The target is a biliverdin-producing heme oxygenase from Paenibacillaceae, possibly a single domain of it. Its site is built mostly from helices and mixes charged and nonpolar side chains.

Target sequence: MKLHILERLKAESAPYHDQVESNPYAAGIMAGTLDLDAYTHYLELFYGFIAPLEEQAEASGALDASGYDLADRRKTPMLEQDLGHLGLSPEQIRALPRCSDLPDVSTPGKLLGCFYVIEGSTMGGQMITRQLSKTLAVSPEAGLRYFNAYGAQTRERWSAFRERLAEAGADESRSDEMTEAAISTFRLLQRWIDADLTAPR

Starting minibinder, 85 residues: GIEELESRLRDLESDLRKLESMPKDDGYDEVARTNIRMAAATAELIEAPGNERLRRRLRRIVRRAIEAMPGRLEPHQEALLERLA

Modelled complex:
């Protein structure tokens, strides 16, 4: 029996999802031990991955056909706002290292699979916001915009995106594409974070 | 101290109630994973002797969160439950 695309995405991507979230920054947030410099660096890593990914999606001929509302869902400005609050100038932000090994967004299915990773991560942001607010001088308006991307609309925004995934993945060929892209995105994000953790400081 | 640990446990119980009111989709799974990671971090803090009451309370929270998750347990989630048993 074929799995529905939403069940498939959940089941097949789960091990890769768990691997990405096993990094020391995430562990530090949960333990209440991540200091402001480490938090800033974690946001720099997300900027270095998400900003070029969103630029590629914007330039992609597949964006309109994918039905992904990038204009209304863009996270790069949220990361820029947070980094600015944390002390980086616009020129320092532009100079941040960017990931060059990004997932492929050249088809509607691949694009949606990539953004499954980005959009799914918003569902845990409320707890992360609470944890960081207790130990750092940050708030959703000042340093935690990215982790509080949709605020009170988080469930509504996730539900709408899941509808789009279900529509796009009704075709089996596109369902394969979406699933492989989600896995690739988790793996490339993990590789990006791991490369940083092993870099000389 | 103990006041911080009790605050963490209250937050986890509140988050679990919110989770239980959500549709059980991959967004649910994301929130549940975050709750379990927080519980694991809290378990490290209450392993010291004298915290048995808090450890029992955390075990109930973890069991409830795991039971709310359909499908197979991840190995580290199962290990957390056994550690708190």
């Amino acid at each position: 029996m074929k799995l529905h695309i939403l069940e498939r995405l959940k089941a097949e991507s789960a091990p890769y999802h768990d691997q990405v979230e096993s990094n020391p920054y995430a562990a530090g947030i949960m333990a209440g031990t991540l200091d402001l410099d480490a938090y800033t660096h974690y946001l720099e890593l997300f900027y270095g991955f998400i900003a070029p990914l969103e630029e590629q999606a914007e330039a992609s001929g597949a964006l309109d056909a994918s039905g992904y509302d990038l204009a209304d869902r863009r996270k790069t400005p949220m990361l820029e706002q947070d980094l600015g609050h944390l002390g980086l100038s616009p020129e320092q932000i532009r100079a941040l290292p960017r990931c060059s090994d990004l997932p492929d967004v050249s088809t509607p299915g691949k694009l949606l699979g990539c953004f499954y990773v980005i959009e799914g991560s918003t569902m845990g942001g409320q707890m992360i916001t609470r944890q960081l607010s207790k130990t750092l001088a940050v708030s959703p308006e000042a340093g935690l915009r990215y982790f509080n991307a949709y605020g009170a609309q988080t469930r509504e925004r996730w539900s709408a995106f899941r509808e789009r995934l279900a529509e796009a993945g009704a075709d089996e060929s596109r369902s394969d594409e979406m699933t492989e892209a989600a896995i690739s995105t988790f793996r490339l994000l993990q590789r990006w974070i791991d490369a940083d953790l092993t870099a000389p400081r | 101290g103990i006041e911080e640990l009790e605050s963490r446990l209250r937050d986890l119980e509140s988050d679990l109630r919110k989770l239980e009111s959500m549709p059980k989709d991959d967004g649910y799974d994301e929130v549940a994973r975050t709750n379990i990671r927080m519980a694991a971090a809290t378990a490290e803090l209450i392993e010291a002797p004298g915290n048995e009451r808090l450890r029992r309370r955390l075990r109930r929270i973890v069991r409830r969160a795991i039971e709310a998750m359909p499908g197979r347990l991840e190995p580290h989630q199962e290990a957390l439950l056994e550690r708190l048993a």

Nothing here is measured; every structure and every effect on binding is a computed prediction. The binder initially meets the target mainly through helix 2, with help from helix 1. Each mutant is made from the current lead, the best design up to that point.

## Position 41

If we make A41->Q, do we lose affinity? Yes, predicted affinity falls, so alanine stays. In helix 2, A41 rests against the target's M30 and A31. The mutant has no reliable docking arrangement, perhaps because a longer, polar side chain fits this nonpolar spot poorly.

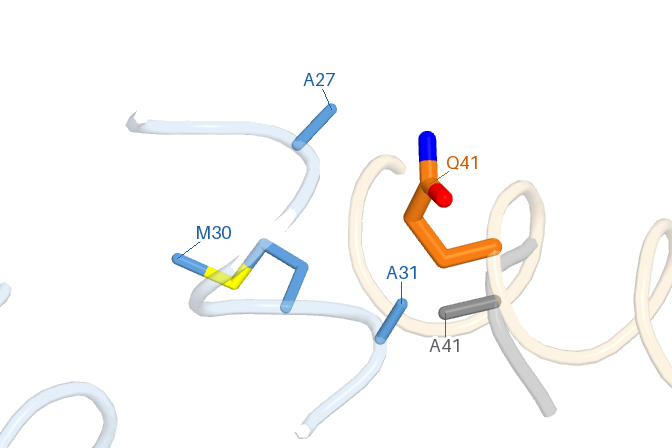
A41->Q beside target A27, M30 and A31, with the old side chain gray, the new one orange and target residues blue. Dashes in these pictures mark polar contacts in a single prediction; the description keeps to bonds found in a majority of the models.

## Position 38

Can you tell whether M38->F damages the interface? It likely benefits binding, and becomes the current lead. Both helix 2 side chains touch target M30, M127 and Q131, so the rigid aromatic ring may simply fill the same patch better.

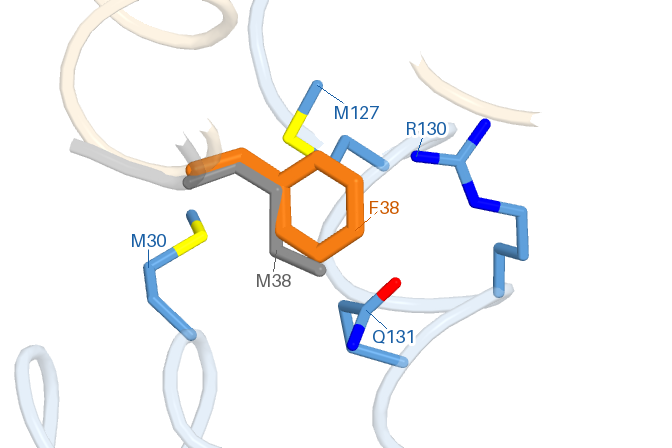
M38->F among target M30, M127, R130 and Q131.

## Position 37

Where does R37->M land relative to the current lead? Above it in the predictions, so it carries forward. This helix 2 swap gives up salt bridges to target D18 and E21, but still touches E21 and now reaches target M30. Nonpolar packing may be worth more here than the charge pairs.

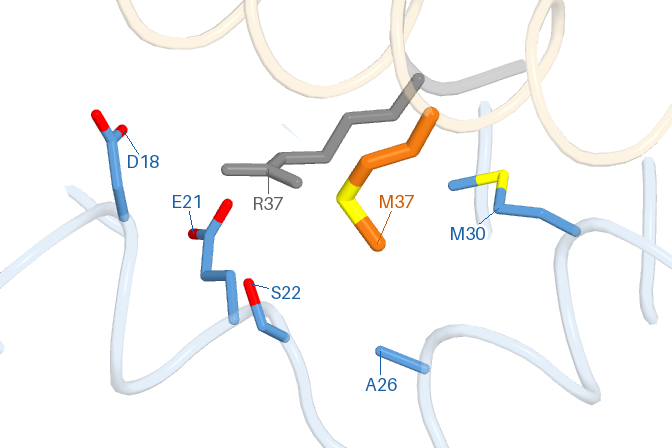
R37->M near target D18, E21, A26 and M30.

## Proline at 30

Is E30->P a good or bad idea for binding? Bad: predicted binding drops sharply, and the swap is discarded. In helix 2, E30 hydrogen-bonds to target H17 and touches M123, though it lies near the target's similarly charged E21. Proline yields no dependable complex, plausibly because it forfeits that bond and strains the helix.

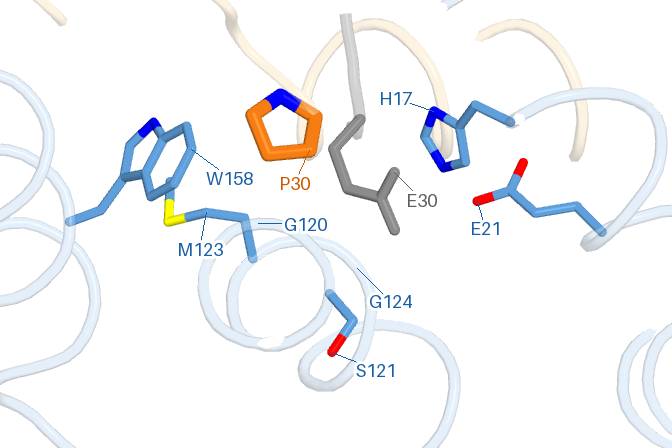
E30->P near target H17, E21, M123 and W158.

## Positions 14, 30 and 47

Are S14->D, E30->W and E47->R together likely to make the binder stickier? No, likely far less sticky, and none is kept. Of the original residues, only E30 has steady target contacts, including its bond to H17. The mutant cannot be placed reliably, and no single swap can be blamed.

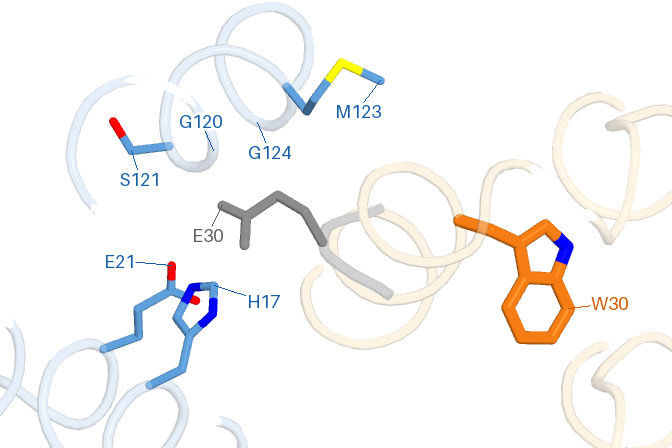
E30->W, overlaid on the earlier design's pose, near target H17, E21 and M123.

## Positions 8 and 76

What happens to affinity when R8->I and H76->Q are introduced? Predicted affinity falls steeply, so both are dropped. R8 in helix 1 hydrogen-bonds to the backbone of target M30, and H76 in helix 4 bonds to target D18. Isoleucine's side chain cannot replace the first bond, but with paired swaps and no trustworthy complex, the cause remains uncertain.

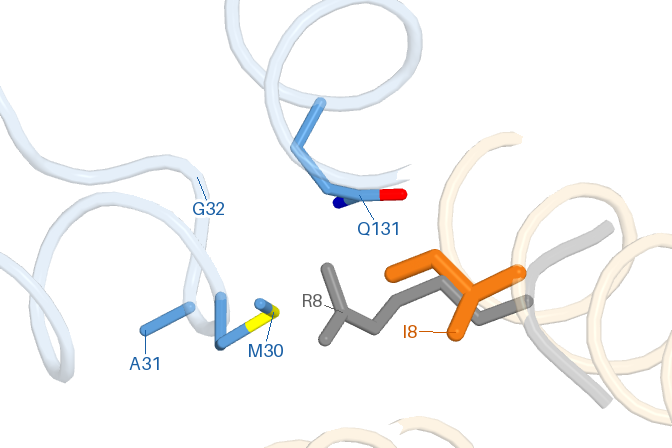
R8->I, overlaid on the earlier design's pose, near target M30, A31, G32 and Q131.

## Aspartate at 30

If we make E30->D, do we lose affinity? Yes, computed affinity falls, and glutamate stays. The shorter acid keeps the bond to target H17, leans against that residue and adds a bond to the target's G124 backbone, while remaining near target E21. Contacts elsewhere both come and go, leaving the decline without a clear explanation.

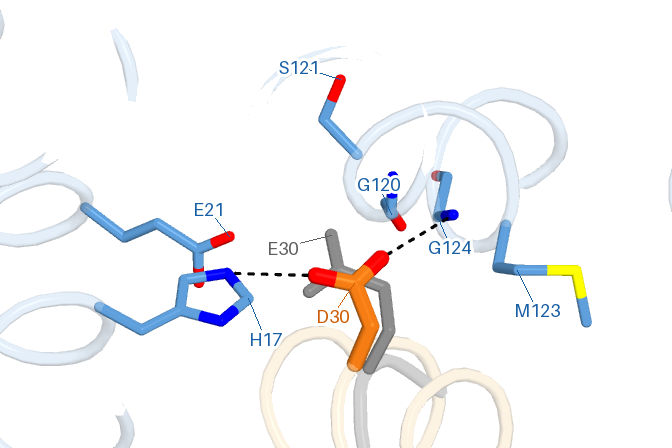
E30->D near target H17, E21 and G124.

## Glycine at 30

Can you tell whether E30->G damages the interface? Yes, binding likely suffers greatly, so the current lead stands. Glycine only grazes target H17, losing the hydrogen bond and the contact with target M123. Removing the side chain probably leaves a gap and may loosen helix 2.

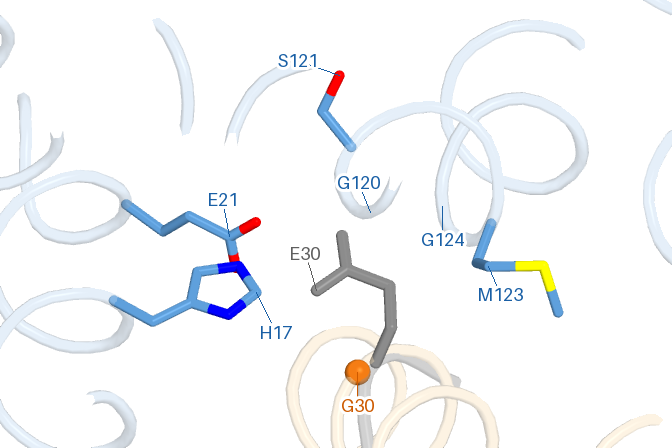
E30->G near target H17, E21 and M123.

## Positions 8 and 30

Where does the mutant with R8->Q and E30->S land relative to the current lead? Far below it in the predictions, and it is set aside. No convincing complex emerges. Both replacements are polar but shorter, so they may fail to reach the old target partners, the M30 backbone and H17 respectively.

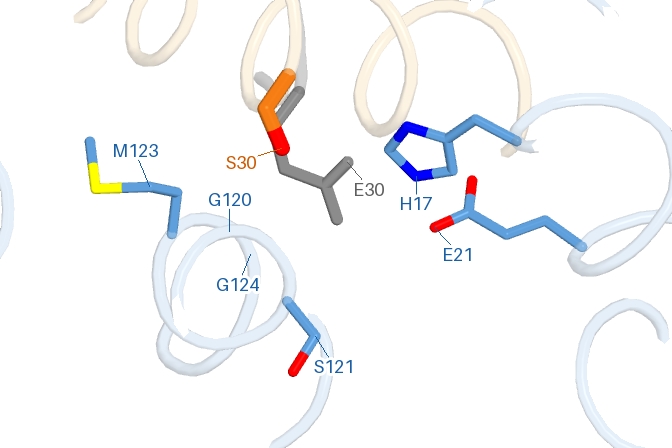
E30->S near target H17, E21 and M123.

## Positions 15 and 41

Is D15->W with A41->F a good or bad idea for binding? Bad: modelled binding plunges, and neither is retained. The first swap removes the helix 1 acid that pairs with target R130, while the second puts a large ring where alanine meets target M30 and A31. Either could explain why the mutant finds no reliable placement.

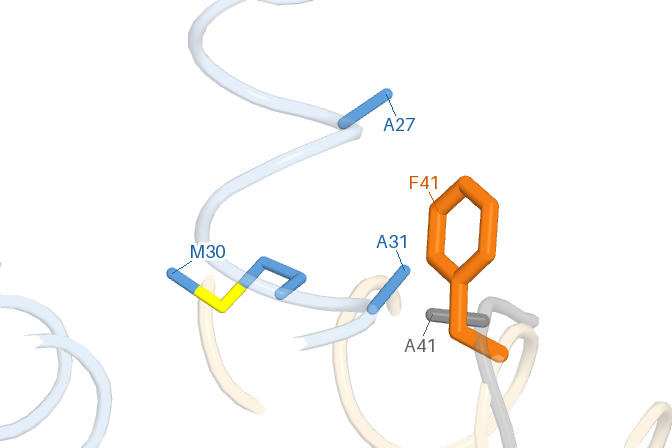
A41->F beside target A27, M30 and A31.

## Positions 30 and 45

Are E30->W and L45->K likely to make the binder stickier? Yes, likely stickier, and this mutant becomes the current lead. Tryptophan gives up the bond to target H17 but removes the like-charge pairing with target E21. It nestles among the target's H17, Y116, V117, G120, S121, M123, W158 and F186, a largely nonpolar pocket suited to a broad ring.

Farther along helix 2, lysine keeps leucine's contact with target A31 and adds a hydrogen bond to its backbone. Neither swap earns sole credit, though the earlier setback with tryptophan evidently depends on the accompanying swaps.

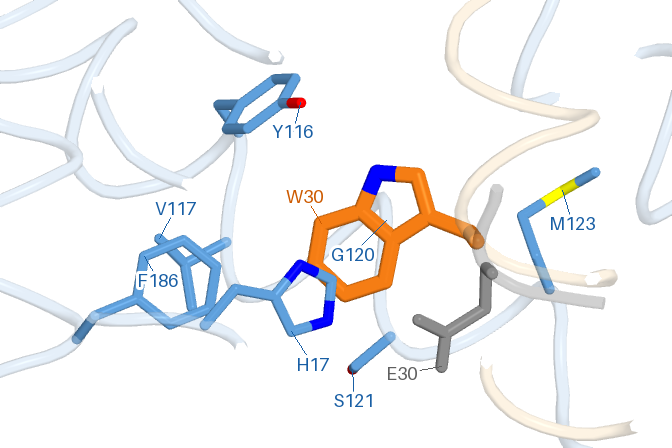
E30->W among target H17, Y116, V117, M123 and F186.

## Position 45

What happens to affinity when K45->A is introduced? It is predicted to fall, so lysine stays. Alanine loses both the packing and the backbone bond at target A31, suggesting that lysine's reach and hydrogen-bonding tip are useful here.

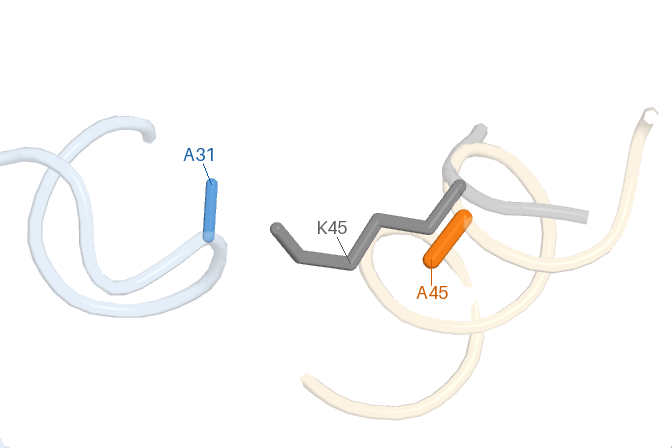
K45->A beside target A31.

## Leucine at 37

If we make M37->L, do we lose affinity? Yes, a large loss is predicted, and methionine remains. Binder M37 lies against target E21, A26 and M30, whereas the mutant has no dependable fit. Both side chains are nonpolar, so shape probably matters: branched leucine may not go where slender, flexible methionine does.

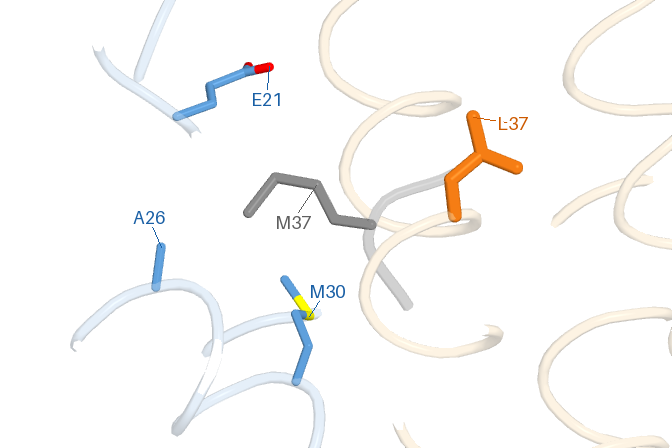
M37->L, overlaid on the earlier design's pose, near target E21, A26 and M30.

## Positions 28, 35, 63 and 83

Can you tell whether Y28->Q, N35->M, R63->E and R83->M damage the interface? Together they likely benefit binding, and all join the current lead. Position 35 in helix 2 touches target M127 before and after, and methionine may suit that nonpolar neighbour better than asparagine. The others, in helices 2, 3 and 4, make no steady target contact, but could still contribute.

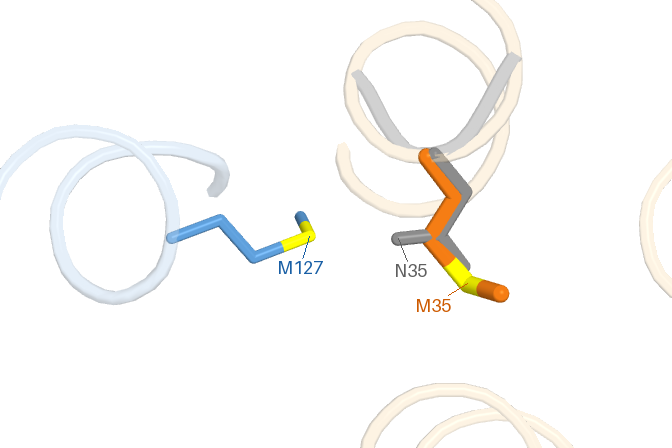
N35->M beside target M127.

## Positions 10, 52 and 77

Where does the mutant with R10->E, E52->D and Q77->Y land relative to the current lead? About level in the predictions, so it is not adopted. Positions 10 and 52, in helices 1 and 3, lack steady target contacts either way. In helix 4, tyrosine merely brushes target D18, where glutamine has no lasting contact.

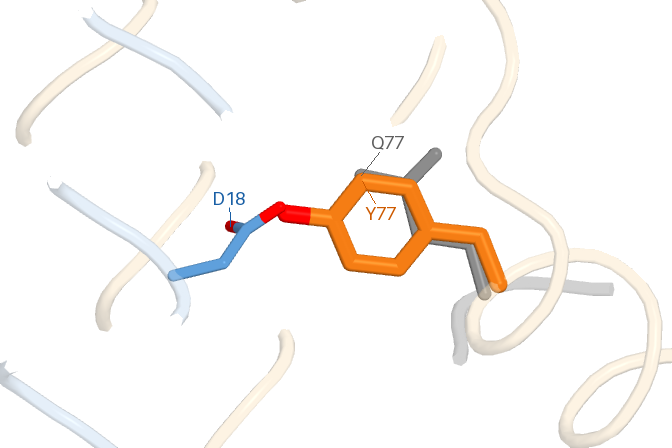
Q77->Y near target D18.

## Positions 21, 40 and 77

Is combining S21->E, A40->V and Q77->Y a good or bad idea for binding? Good: predicted affinity rises, and all are kept. Binder position 21 in helix 1 loses a faint contact with target R155, and neither V40 in helix 2 nor Y77 steadily touches the target. These local contacts do not explain the gain. It may be indirect, since binder D29 gains a salt bridge to target K10 and binder E74 no longer sits near the like charge of target D18.

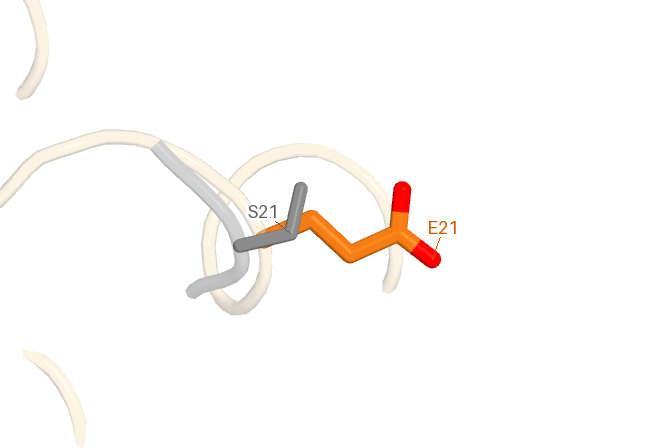
S21->E on the binder, with no target residue close enough to draw.

## What this target wants

This last mutant is the best design overall, predicted to be far better than the start and to form a well-defined interface. It carries S21->E, Y28->Q, E30->W, N35->M, R37->M, M38->F, A40->V, L45->K, R63->E, Q77->Y and R83->M.

Final sequence: GIEELESRLRDLESDLRKLEEMPKDDGQDWVARTMIMFAVATAEKIEAPGNERLRRRLRRIVERAIEAMPGRLEPHYEALLEMLA

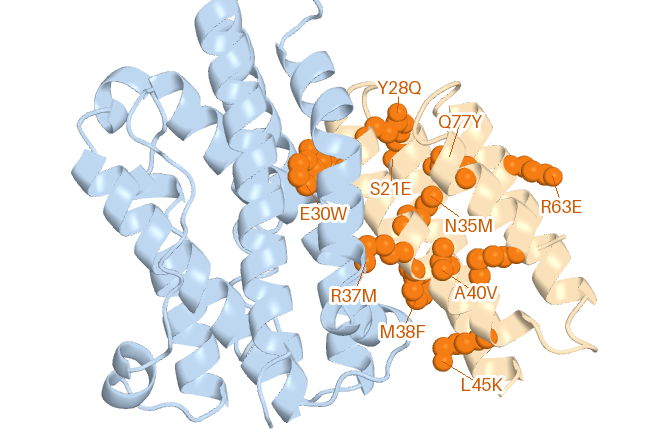
The final complex, with the target pale blue, the binder pale orange and side chains that differ from the start as orange spheres.

The predictions favor a largely nonpolar face on binder helix 2. That means tryptophan at 30 for the pocket by target Y116 and F186, flexible methionine at 37 and phenylalanine at 38 against target M30, and small alanine at 41. Lysine at 45 reaches the target's A31 backbone, and methionine at 35 meets target M127. Support for binder W30 and M35 comes only from combined swaps.

Around this face, the favored design keeps polar partners: binder R8 for the target's M30 and A31 backbone, binder R33 for target D18 and E21, and acids at 11, 15, 25, 26 and 29 for the target's basic K10, R130, K134 and R162. The predictions argue against proline, glycine or aspartate at 30, leucine at 37, alanine at 45, and glutamine or possibly other large side chains at 41. They also suggest caution in replacing binder R8 or D15, although neither is tested alone.